User: The target is a bacterial DUF1801 domain-containing protein.

Target sequence: MAMKKSVESVSDYISAAPAWARPILRELRRVIRTAAPKAKESISYQMPYYALDGRVAYFGAYQAHCSFHWISSEDKREFSNVLAKARVVGSTLQIPKGEKVPTTLIRRIVQAHVRRNLAKKKK

Starting nanobody, numbered sequentially: QVQLQESGGGLVQAGGSLRLSCVASGRTSSNSARVWFRQAPGKERKFVAAIDSRGSMYAESVKGRFTISRDNAKNTVHLQMNSLKPEDTAVYYCHSYNGYTLLEYWGKGTQVTVSS

Reply: All structures and binding changes here are computed predictions that no measurement has confirmed.

User: The binder's Y58, in CDR2, has no stable contact with the target. What does Y58H do?

Reply: Predicted binding is essentially unchanged, so the starting design remains the current lead. Histidine makes no lasting contact either. Elsewhere, binder R54 gains a salt bridge to target E8, while binder E44 and M57 lose contact with target G90 and Y58, respectively.

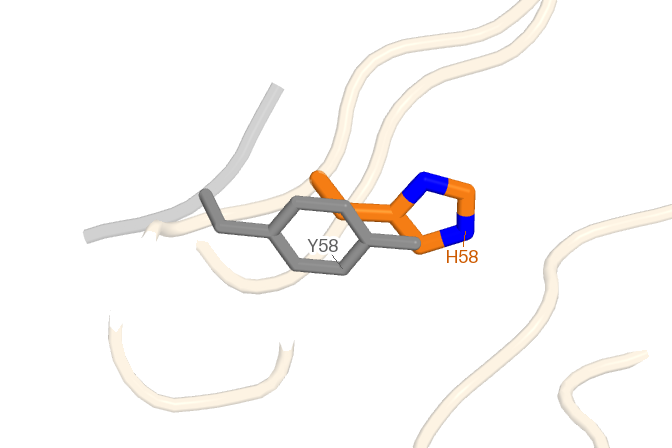
Y58H, with the old side chain gray and the new one orange; target residues, blue in close-ups, are too distant to be drawn. Only one of the repeated predictions is pictured each time, with dashes for its possible hydrogen bonds; a bond that most other predictions lack is treated as absent in the text.

User: What about N98T in CDR3, where asparagine only grazes target Q46?

Reply: It is predicted to weaken binding. The complex cannot be modelled reliably, and such a faint original contact doesn't explain the loss. Perhaps asparagine helps shape the loop.

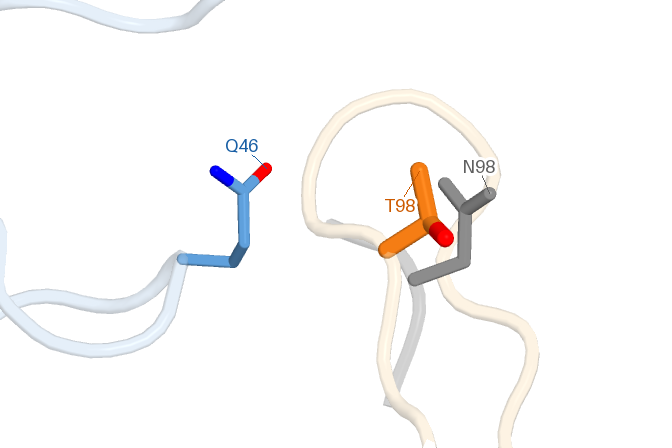
N98T beside target Q46.

User: Y97 in CDR3 lies against target Y45, Q46, M47 and Y62. It hydrogen-bonds to Y13 and the A61 backbone, and to Y45 through its own backbone. How does Y97H fare?

Reply: Affinity is expected to fall sharply, and no dependable binding arrangement emerges. Histidine is aromatic but shorter, so it probably cannot fill this site and reach the hydroxyl's partners.

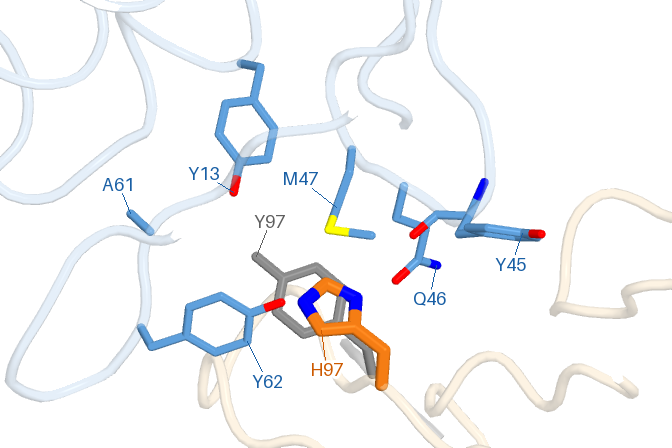
Y97H with target Y13, Y45, Q46, M47, A61 and Y62.

User: L103 in CDR3 rests against target Q63. What happens with L103F?

Reply: Expected affinity stays about level, and the mutation is not kept. Phenylalanine also rests on Q63, so the larger ring seems to fit without adding anything.

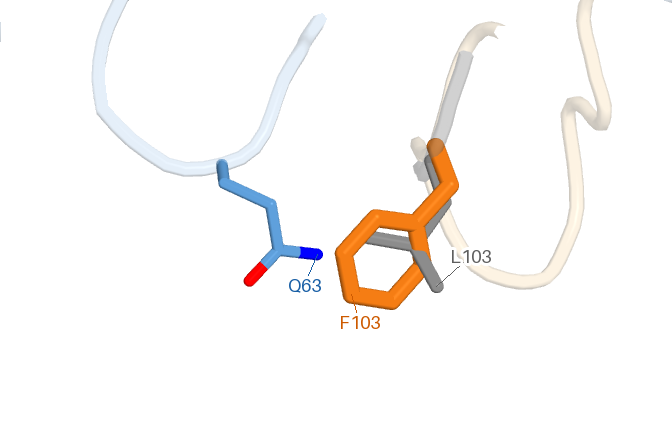
L103F beside target Q63.

User: Its neighbor L102 touches target M3, P18, A61 and Y62. And L102G?

Reply: This mutant is predicted to weaken binding, and its placement is uncertain. Glycine likely leaves that largely hydrophobic patch uncovered and may loosen the loop.

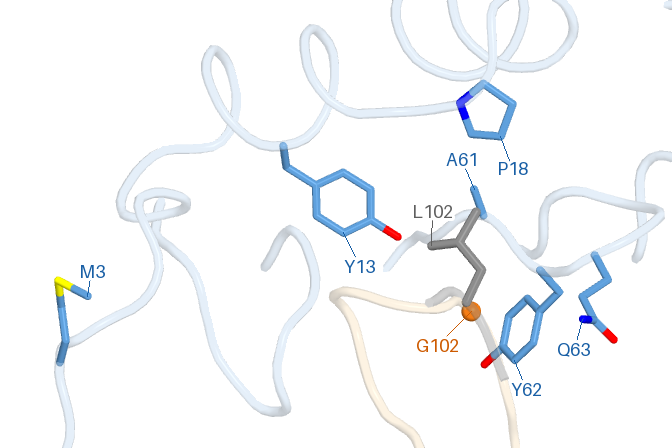
L102G with target M3, Y13, P18, A61, Y62 and Q63.

User: What does E104A do, given that this CDR3 glutamate lies against target Y62?

Reply: It is expected to reduce affinity, with no trustworthy model of the complex. Glutamate makes no salt bridge to the target here, so the loss may reflect alanine being too short to reach the ring.

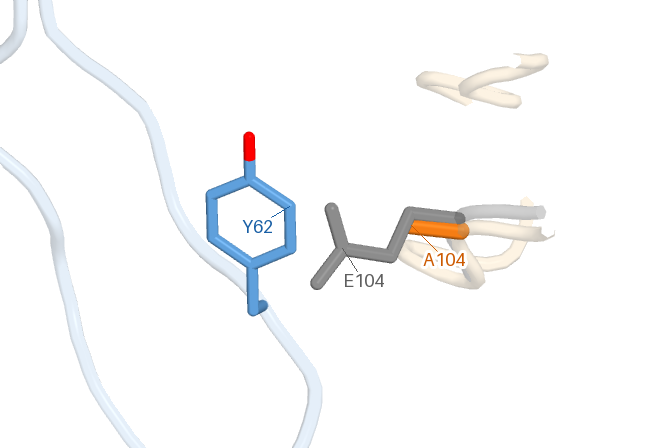
E104A beside target Y62.

User: Y100 in CDR3 contacts target M3, K5, S6 and V7, and hydrogen-bonds to the backbones of M3 and V7. How about Y100N?

Reply: Predicted binding hardly moves, and the current lead stands. Asparagine merely brushes target V7 and Q46. The tyrosine's contacts apparently add little, perhaps because the target's N-terminal stretch is flexible.

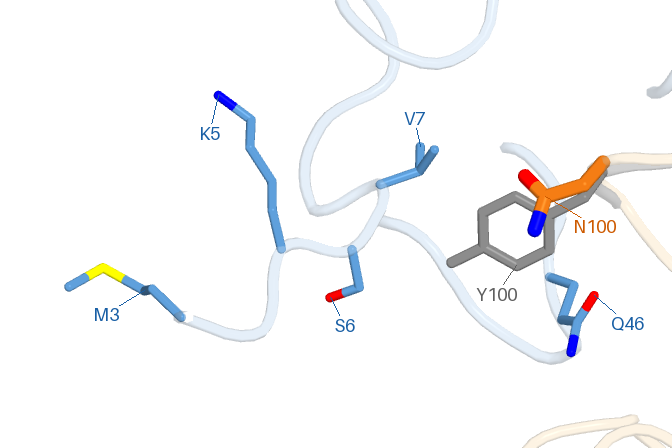
Y100N with target M3, K5, S6, V7 and Q46.

User: Back at the binder's Y58, which has no stable target contact, what does Y58R do?

Reply: No real change in affinity is expected, so it is set aside. Arginine finds no partner, though the salt bridge from binder R54 to target E8 reappears. This position seems to lie outside the interface.

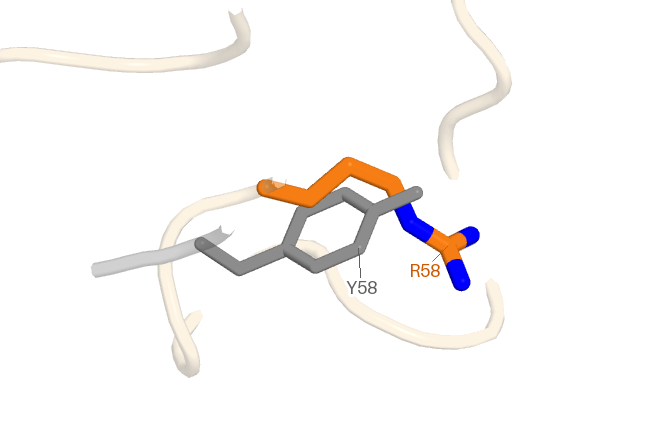
Y58R, with no target residue near enough to draw.

User: And Y97T, replacing the tyrosine that touches target Y13, Y45, Q46, M47, A61 and Y62?

Reply: It is predicted to weaken binding greatly, leaving no reliable complex. Threonine keeps a hydroxyl but lacks the ring and the reach. Taken with histidine, this suggests the site needs the whole tyrosine.

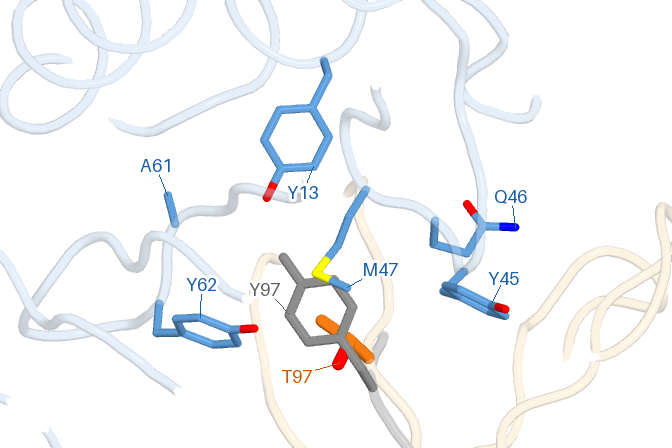
Y97T with target Y13, Y45, Q46, M47, A61 and Y62.

User: D52 in CDR2 hydrogen-bonds to the backbone of target Y45. What about D52W?

Reply: Lower affinity is expected, and the binding geometry is unresolved. Tryptophan cannot accept that hydrogen bond as a carboxylate can, and it may crowd the target's loop.

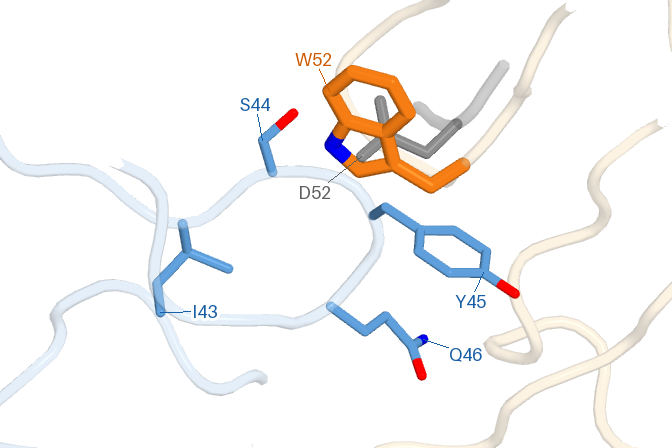
D52W with target I43, S44, Y45 and Q46.

User: How does D52N affect the position that bonds to the target's Y45 backbone?

Reply: This too is predicted to weaken binding, again without a dependable model. Asparagine is about the size of aspartate, so bulk cannot explain both results. The charged carboxylate, a stronger acceptor, probably matters.

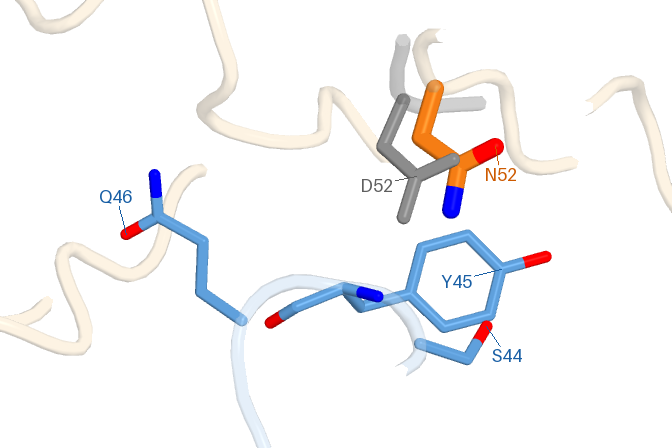
D52N with target S44, Y45 and Q46.

User: A50 in CDR2 makes no lasting target contact. What does A50L do?

Reply: It is predicted to strengthen binding, and this mutant becomes the current lead. Leucine reaches the target's Y45 and Y58, likely filling a gap beside their rings with nonpolar surface.

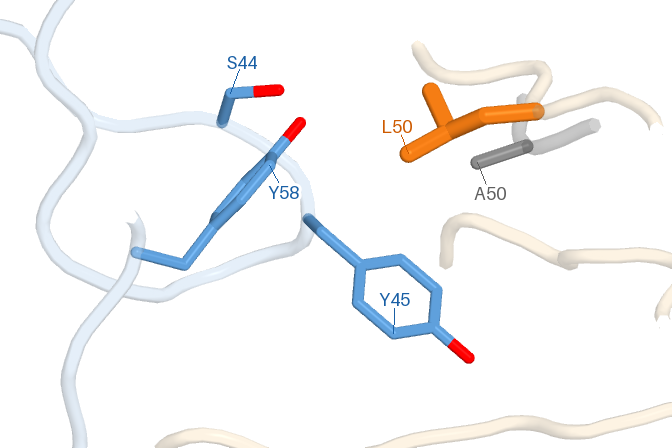
A50L with target S44, Y45 and Y58.

User: With L50 now against target Y45 and Y58, what does L50E do?

Reply: It is expected to reduce affinity severely, so leucine stays. The complex cannot be placed with confidence, but burying a charge against those rings is probably costly. Length alone does not seem to suffice.

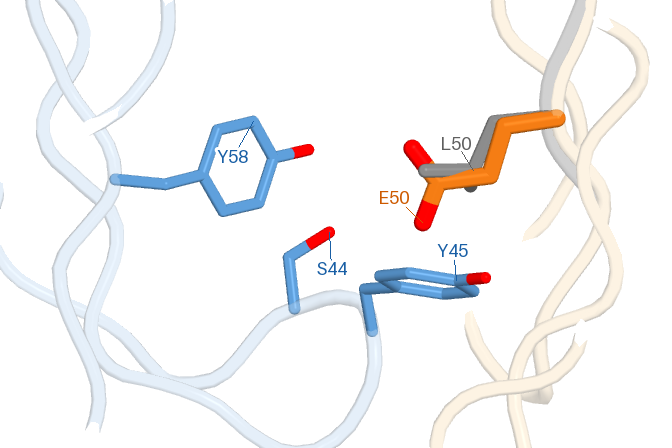
L50E laid onto the earlier design's pose, with target S44, Y45 and Y58.

User: V35 in CDR1 touches target Y45. How does V35I fare?

Reply: It is expected to enhance affinity and joins A50L in the current lead. Isoleucine keeps the Y45 contact, hydrogen-bonds to it through the binder's backbone and also reaches target W70. The extra carbon plausibly tightens the fit among these aromatics.

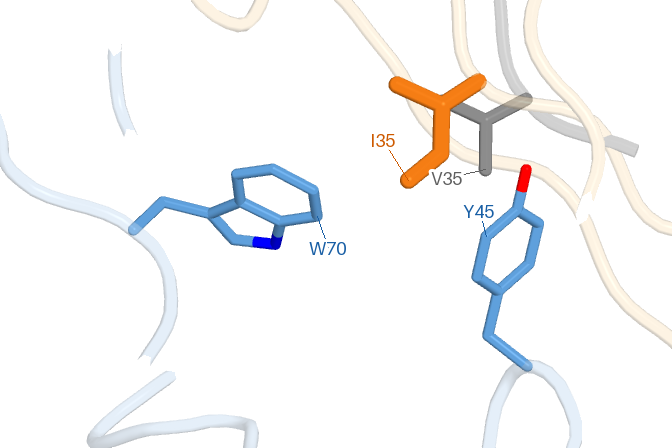
V35I with target Y45 and W70.

User: A33, also in CDR1, sits against target Y45 as well. What about A33N?

Reply: Binding is predicted to strengthen, so the current lead takes on A33N too. Asparagine still lies against Y45 with no new hydrogen bond, and a salt bridge between binder E60 and target K120 disappears. The contacts don't explain the gain.

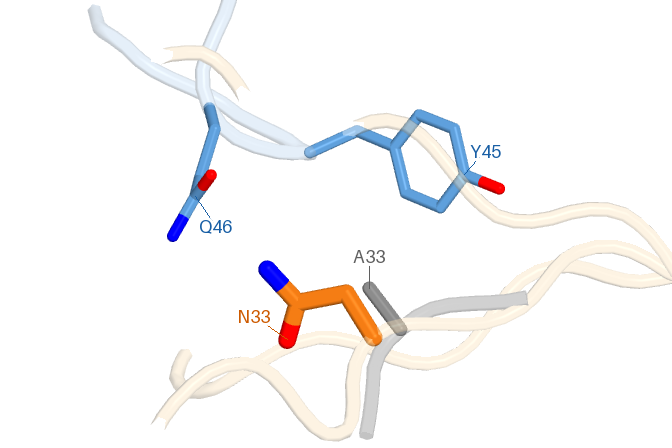
A33N with target Y45 and Q46.

User: R54 in CDR2 hydrogen-bonds to the backbone of target I43. What does R54N do?

Reply: Predicted affinity is much the same, and arginine is retained. Asparagine makes the same bond, suggesting that neither length nor positive charge is essential here.

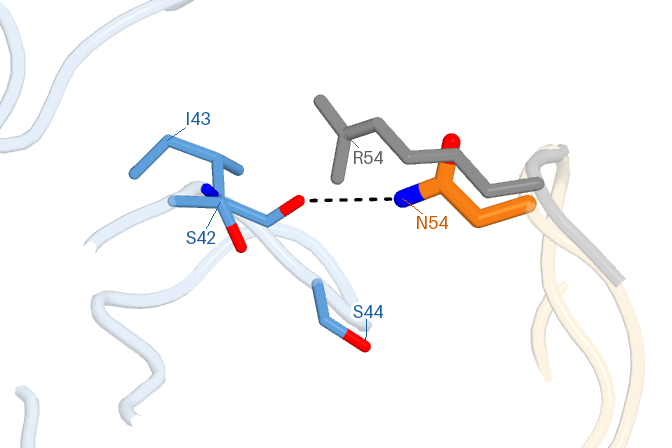
R54N with target S42, I43 and S44.

User: Which design comes out best overall?

Reply: The A33N/V35I/A50L mutant, which is predicted to bind far more strongly than the starting nanobody and has a confidently modelled interface.

Its sequence: QVQLQESGGGLVQAGGSLRLSCVASGRTSSNSNRIWFRQAPGKERKFVALIDSRGSMYAESVKGRFTISRDNAKNTVHLQMNSLKPEDTAVYYCHSYNGYTLLEYWGKGTQVTVSS

All three new side chains touch target Y45, although the contacts of I35 with target W70 and of L50 with target Y58 do not persist in this model.

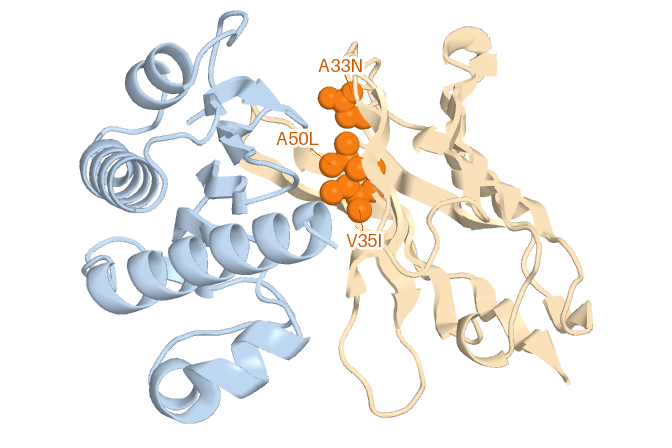
The final complex, with the target pale blue, the binder pale orange and the mutated side chains as orange spheres.

User: What does this target want from a binder?

Reply: The predictions favor a close fit around target Y45, with isoleucine at binder position 35, leucine at 50 and, for less clear reasons, asparagine at 33. They also favor keeping binder D52 to bond with that tyrosine's backbone. In CDR3, they favor tyrosine at 97, spanning target Y13, the Y45 loop and Y62, along with leucine at 102, glutamate at 104 and asparagine at 98.

Binder positions 54, 58, 100 and 103 tolerate the replacements tried, without predicted benefit. The changes to avoid are shrinking 97, 102 or 104, putting threonine at 98, removing the carboxylate at 52, and placing a negative charge at 50.